The target is D-ribose pyranase from Brachyspira pilosicoli.

Target sequence: MKRNGILNKELVTLISELRHGHHIMITDVGFPTPNNARIIDLAITKGVPTIELILKLIDSEMVSEKIIYAKELRTNNPSLHKKVLNIFPDVDKEEVLHTELVEKYSNNIKCFIHTGEYSPWGNIILVSGTDPYLWFEDETTVITDFYHKRFKQIKESGKDDMFIKKDFKRDI

Starting minibinder sequence: SMEERRRQYEAQEAQIGRRMVYVTETYEEQVAQGRGSPELRRRYEDQMEALHDQYHALKAQYYAIYWAYKAAQ

Computed backbone of the complex, before any changes:
């Protein structure tokens, strides 16, 4: 059996499918998904599982480069907003109106992961990123401005322990 | 019109959001003043659950109409 990590088969399969720039959304209990959406329904009952738990589990096995969430999460549910920021200090943040998140952004989602989260506006898009320590290990590979920014974000966040690190010798 | 329905939804959503902030700040003030108790916490949780239920119902009603409208486009 698996030693540890995510045990849910559908969620493990999804993470293995992700490529750079793919969008997934982890949602509260009632997010109005588009018709014909791919959905992994993890909800058991009210508040089980929480979005915080699911975000931490996904983050332990997936690199994100950006998160997108409703402005209303920050203004109307700051307790949950703080938890989300604590999980993703190493990424770009984009805020949009909740109506835009549902009506525009949800059309570009590879898969929705439903939680039992009952506190509102807890709907977070994760944008799949790359591990820059792996991708730019070779000194002959040119580090672009985007990845210089990524290295800086990761280092300043204090989250670099979660990246696969080898004897990385490049000056970044 | 769908524009009017959206404005009504957004106004009602904002009203629920302001109420949630008010309930939370009131609770945190009582705890900060040393008046925290299991009873105060339970009352807070009950108030928030009712507001969460109202929000989810409002959202479900609006987006049922919205998605039906989009399917007819």
């Amino acid at each position: 059996m698996k030693r540890n990590g995510i045990l849910n088969k559908e969620l493990v399969t999804l993470i293995s499918e992700l490529r750079h720039g793919h969008h997934i959304m982890i949602t509260d209990v009632g997010f109005p998904t588009p018709n014909n959406a791919r959905i992994i329904d993890l909800a058991i009952t009210k508040g089980v599982p929480t979005i915080e738990l699911i975000l931490k589990l996904i983050d332990s096995e997936m690199v994100s480069e950006k998160i997108i969430y409703a402005k209303e999460l920050r203004t109307n549910n700051p307790s949950l907003h703080k938890k989300v920021l604590n999980i993703f200090p190493d990424v770009d943040k984009e805020e949009v109106l909740h109506t835009e998140l549902v009506e525009k952004y949800s059309n570009n989602i590879k898969c929705f992961i439903h939680t039992g989260e009952y506190s509102p506006w807890g709907n977070i898009i994760l944008v799949s990123g790359t591990d820059p320590y792996l991708w730019f290990e070779d000194e002959t590979t040119v580090i672009t401005d985007f990845y210089h920014k990524r290295f800086k974000q990761i280092k300043e966040s204090g989250k670099d322990d979660m990246f696969i690190k080898k004897d990385f010798k490049r000056d970044i | 019109s769908m524009e009017e329905r959206r404005r009504q939804y957004e106004a009602q959503e904002a009203q629920i959001g302001r109420r949630m902030v008010y309930v939370t700040e009131t609770y945190e003030e009582q705890v900060a003043q040393g008046r925290g108790s299991p009873e105060l916490r339970r009352r807070y949780e009950d108030q928030m659950e009712a507001l969460h239920d109202q929000y989810h119902a409002l959202k479900a009603q609006y987006y049922a109409i919205y998605w039906a409208y989009k399917a007819a486009q």

All structures and binding outcomes here were computed, not measured.

## Trial 1: Y55V

Tyr55, on the binder's second helix, lay against target Pro120 and Trp121 and hydrogen-bonded to His98 and Trp121. Substituting valine was predicted to impair binding. Val55 still touched Pro120 and Trp121 but made no hydrogen bonds, and several other contacts shifted. A short, branched side chain probably covered these rings less well.

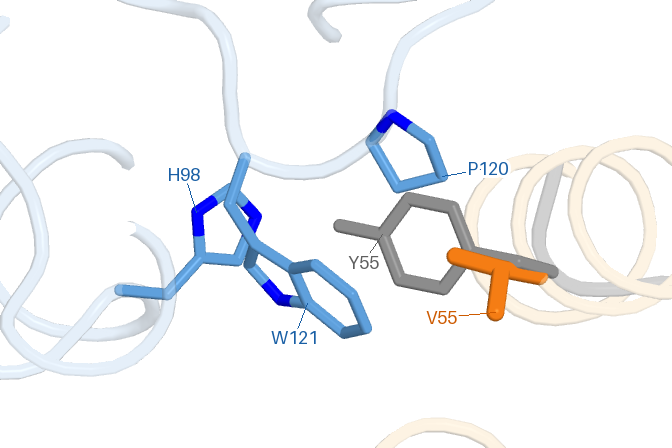
Y55V beside target His98, Pro120 and Trp121, with the old side chain gray, the new one orange and target residues blue. Only one of the repeated predictions is pictured each time, with dashes for its possible hydrogen bonds; the text counts only contacts that most of the models share.

## Trial 2: Y63H

Also on helix 2, Tyr63 contacted target Pro32, Val102 and Glu103, hydrogen-bonding to the glutamate. Histidine here was predicted to be severely damaging. The complex could not be modelled reliably; perhaps the smaller, more polar ring could not span this partly hydrophobic patch.

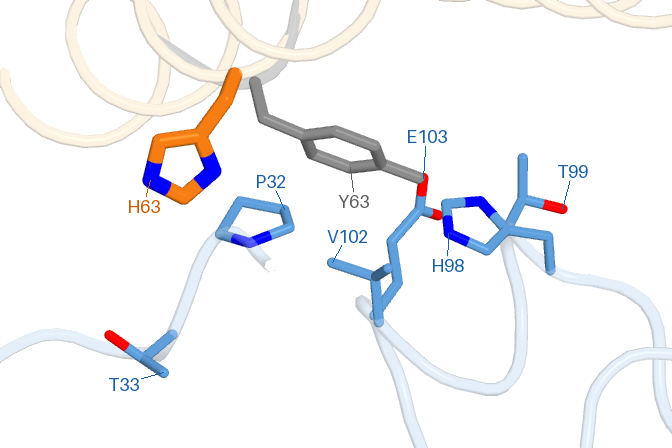
Y63H overlaid on the parent's pose, near target Pro32, Val102 and Glu103.

## Trial 3: Y9N

On helix 1, binder Tyr9 rested against target Thr99. With asparagine in its place, predicted binding was sharply reduced. No dependable arrangement emerged, suggesting that the broad ring mattered more than its modest contact implied.

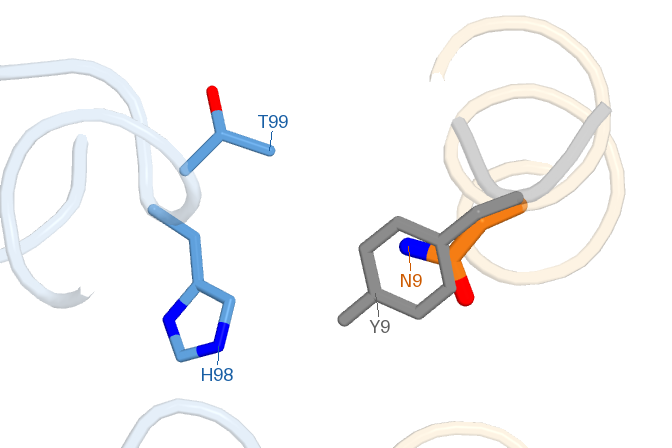
Y9N near target His98 and Thr99.

## Trial 4: Y63V

Valine replaced the binder tyrosine that bridged target Pro32, Val102 and Glu103. The mutation was computed to be highly unfavorable, and the binder's placement became uncertain. With histidine also failing, neither a small ring nor hydrophobicity alone seemed to replace tyrosine's reach and hydroxyl.

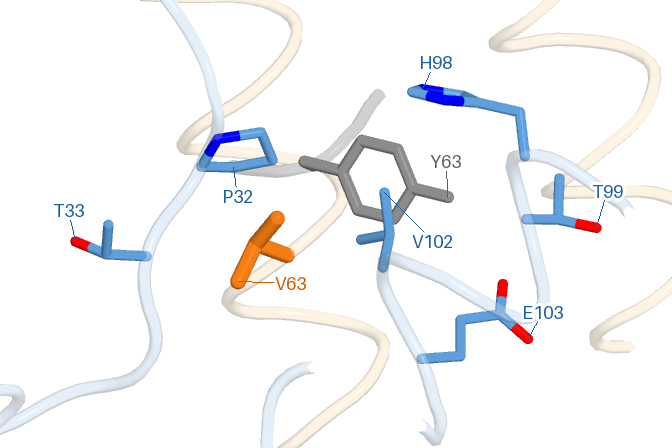
Y63V near target Pro32, Val102 and Glu103.

## Trial 5: H56Y

His56, on binder helix 2, touched target Val29 and Tyr118 and hydrogen-bonded to the Tyr118 backbone. Tyrosine was predicted to improve binding, and this variant became the parent.

Tyr56 lay across target Asp28, Val29, Gly30 and Tyr118, hydrogen-bonding to Asp28 and the Ser119 backbone. Nearby, binder Lys59 exchanged its salt bridge with target Asp28 for a hydrogen bond to His98, while binder Tyr55 lost its bond to His98 and bonded to the Trp121 backbone. The larger ring likely fitted better between these loops, with a hydroxyl suited to their polar groups.

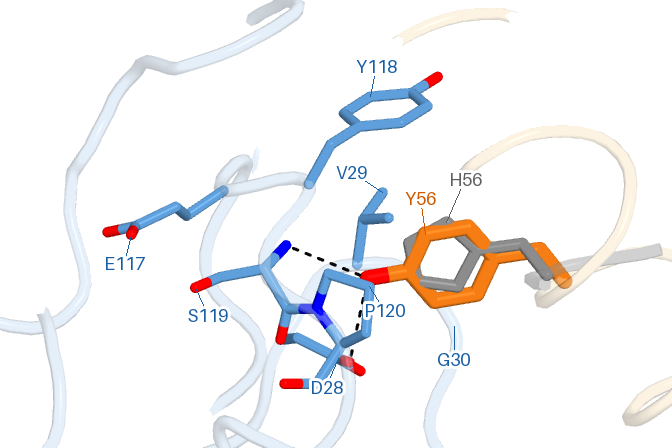
H56Y among target Asp28, Val29, Gly30, Tyr118 and Ser119.

## Trial 6: H52D

One helical turn earlier, binder His52 leaned on target Pro120. Aspartate was predicted to impair binding greatly and left no trustworthy model of the complex. A short carboxylate, costly to strip of water, was plausibly a poor partner for proline.

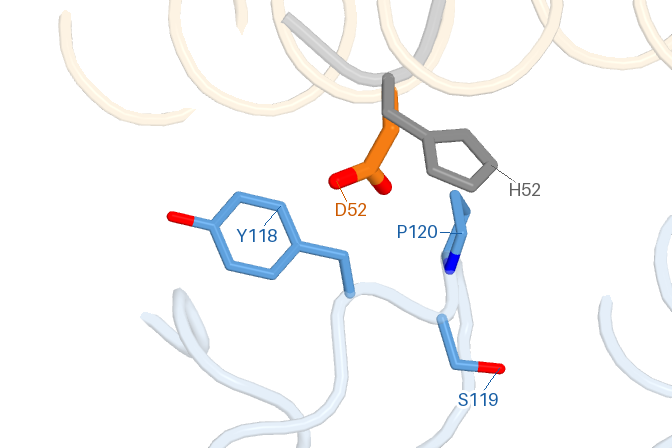
H52D overlaid on the parent's pose, beside target Tyr118, Ser119 and Pro120.

## Trial 7: Y55L

In the parent, Tyr55 covered target Pro120 and Trp121 and bonded to the latter's backbone. Changing it to leucine was computed to be unfavorable. Leu55 touched both residues without the hydrogen bond. As with valine, aliphatic bulk seemed an incomplete substitute for a flat ring.

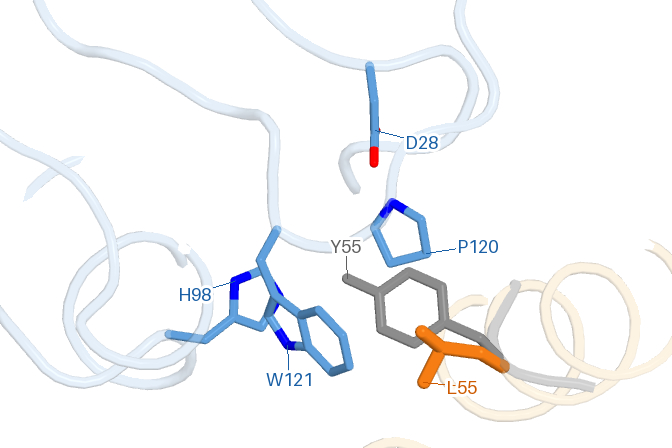
Y55L beside target Pro120 and Trp121.

## Trial 8: Y55M

Methionine was next to replace the binder tyrosine lying on target Pro120 and Trp121. Predicted binding was greatly reduced. Met55 made no consistent contact with the target, and binder Lys59 lost touch with target Pro32. The flexible chain may have been unable to settle on this surface.

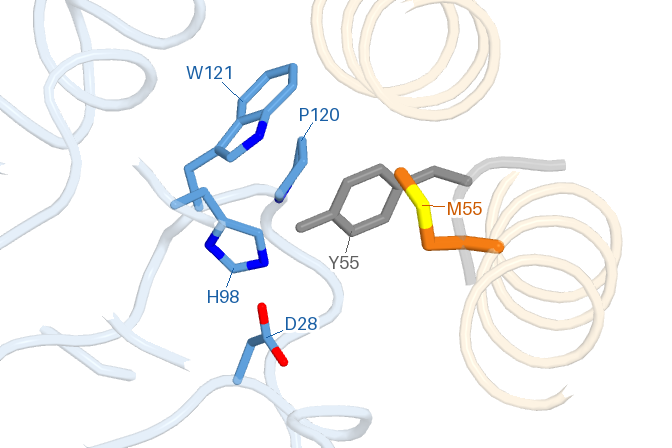
Y55M near target His98, Pro120 and Trp121.

## Trial 9: Y9Q

Binder Tyr9, which sat against target Thr99, became glutamine. This was predicted to be very damaging, and again the binding geometry was unresolved. Lengthening the amide did not rescue the position, consistent with a need for a larger, less polar surface.

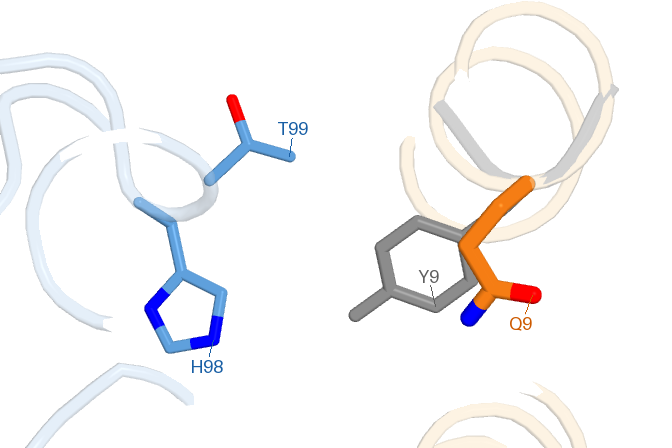
Y9Q overlaid on the parent's pose, near target His98 and Thr99.

## Trial 10: E13F

Glu13, on binder helix 1, touched and hydrogen-bonded to target Trp121, but also lay near the negatively charged Glu72. Phenylalanine was predicted to impair binding. It only grazed Trp121, and binder Lys59 lost its bond to target His98. Losing the Trp121 interaction apparently outweighed any relief from charge repulsion.

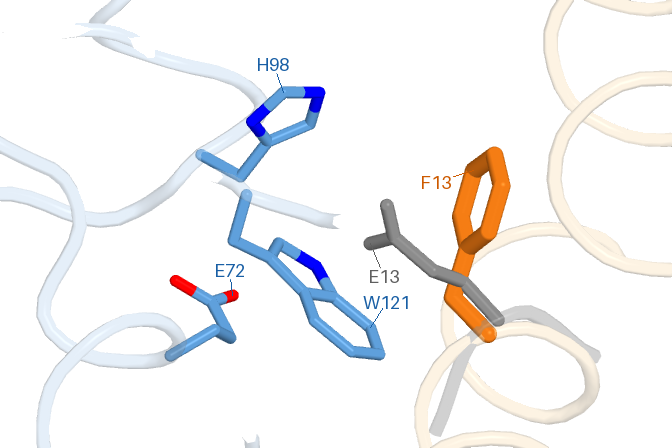
E13F near target Glu72, His98 and Trp121.

## Trial 11: E10Q

Binder Glu10, also on helix 1, contacted target Thr99 and hydrogen-bonded to it. Its neutral counterpart, glutamine, was predicted to be advantageous and joined Tyr56 in the new parent. Gln10 made the same contacts, so these did not explain the gain. Shedding a charge may have eased partial burial.

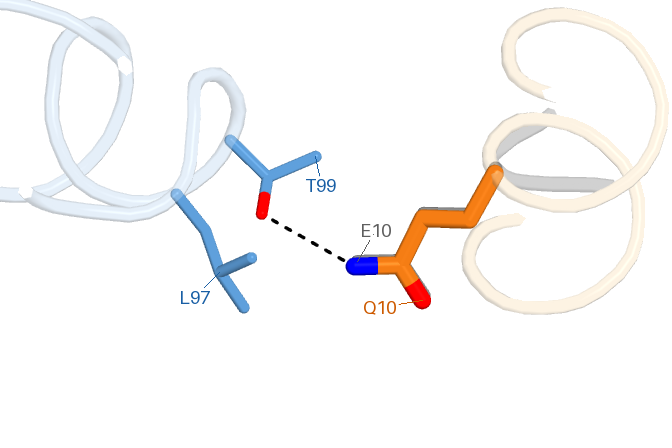
E10Q beside target Leu97 and Thr99.

## Trial 12: Y55F

This mutation removed only the hydroxyl from binder Tyr55, which lay on target Pro120 and Trp121 and bonded to the Trp121 backbone. It was predicted to be tolerated, with binding essentially unchanged, and the parent kept tyrosine. Phe55 retained the packing without the hydrogen bond. Set beside valine, leucine and methionine, this pointed to the aromatic ring as the important feature.

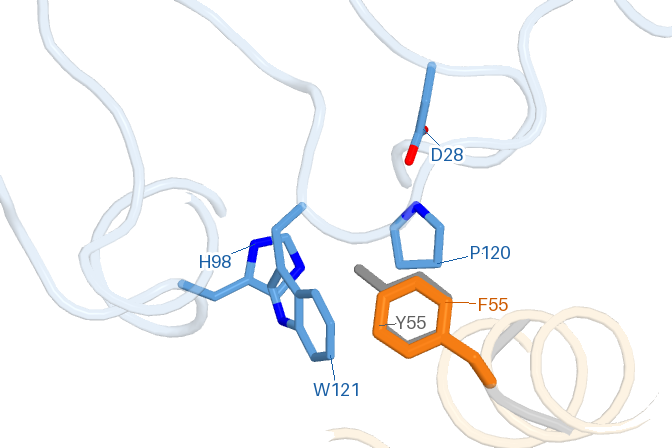
Y55F beside target Pro120 and Trp121.

## Trial 13: K59Q

Lys59, on binder helix 2, touched target Pro32 and His98 and hydrogen-bonded to the histidine. With glutamine, predicted binding was improved, and the mutation was carried forward.

Gln59 kept the Pro32 contact and His98 bond while adding a hydrogen bond to the target's Gly30 backbone. Binder Tyr55 switched its bond from the Trp121 backbone to His98, and binder Tyr56 reached Pro120. An amide, able both to donate and to accept hydrogen bonds, probably suited this site better than a lysine that had already lost its salt bridge.

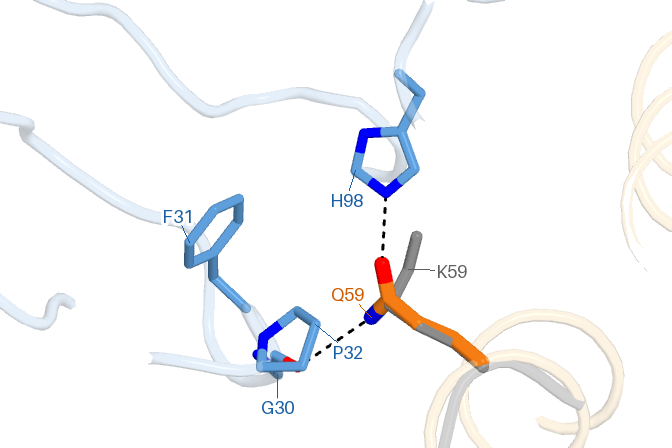
K59Q among target Gly30, Phe31, Pro32 and His98.

## Trial 14: Y55E

Binder Tyr55, now bonded to target His98 and still covering Pro120 and Trp121, was changed to glutamate. The result was computed to be strongly unfavorable. Glu55 touched Pro120 and Trp121 but lost the His98 bond, and farther along the helix, binder Trp67 lost its interactions with target Pro32 and Thr33. Placing charge against nonpolar rings likely compounded the loss of the aromatic side chain.

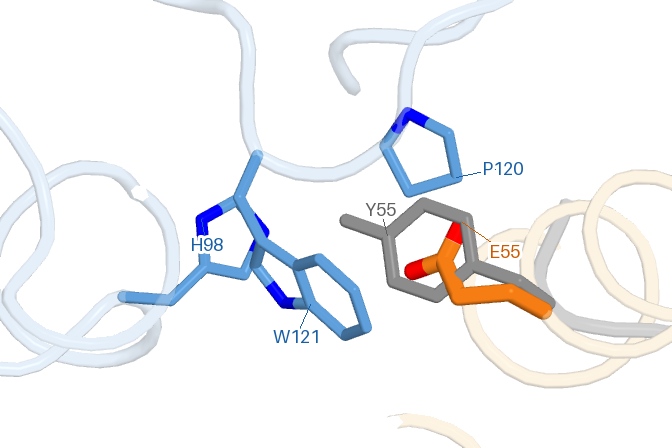
Y55E near target His98, Pro120 and Trp121.

## Trial 15: Y56Q

Binder Tyr56 spanned target Asp28 to Gly30, Tyr118 and Pro120, with hydrogen bonds to Asp28 and the Ser119 backbone. Glutamine was predicted to impair binding severely. It merely brushed Asp28, Val29 and Gly30, suggesting that hydrogen-bonding ability was insufficient without a ring to fill the space between the loops.

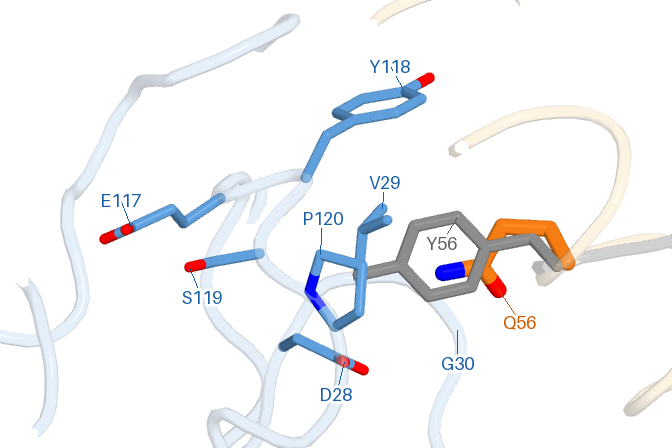
Y56Q among target Asp28, Val29, Gly30, Tyr118 and Ser119.

## The resulting design

The best design combined H56Y, E10Q and K59Q. Its interface was modelled with confidence, and its predicted binding was greatly improved over the start.

Final sequence: SMEERRRQYQAQEAQIGRRMVYVTETYEEQVAQGRGSPELRRRYEDQMEALHDQYYALQAQYYAIYWAYKAAQ

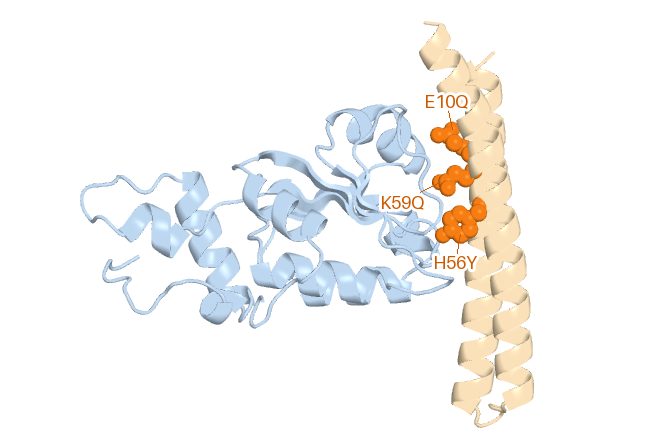
The final complex, with the target pale blue, the binder pale orange and the E10Q, H56Y and K59Q side chains as orange spheres.

On binder helix 2, the predictions favored broad rings: tyrosine or phenylalanine at 55 against target Pro120 and Trp121, tyrosine at 56 between the Asp28 and Tyr118 loops, and tyrosine at 63 across Pro32, Val102 and Glu103. They also favored keeping histidine at 52, beside target Pro120, and placing glutamine at 59, between target Gly30 and His98.

On helix 1, they favored Tyr9 and neutral Gln10 against target Thr99, with Glu13 retained at target Trp121. Binder Trp67 and the salt bridges from binder Arg6 and Glu49 to target Glu103 and Lys46 were also present in the final model, but went untested.

The predictions argued against acidic residues at 52 or 55, aliphatic chains at 55, amides at 9 or 56, histidine or valine at 63, and phenylalanine at 13. Overall, they favored aromatic surfaces for packing, with neutral amides in place of the charges at 10 and 59.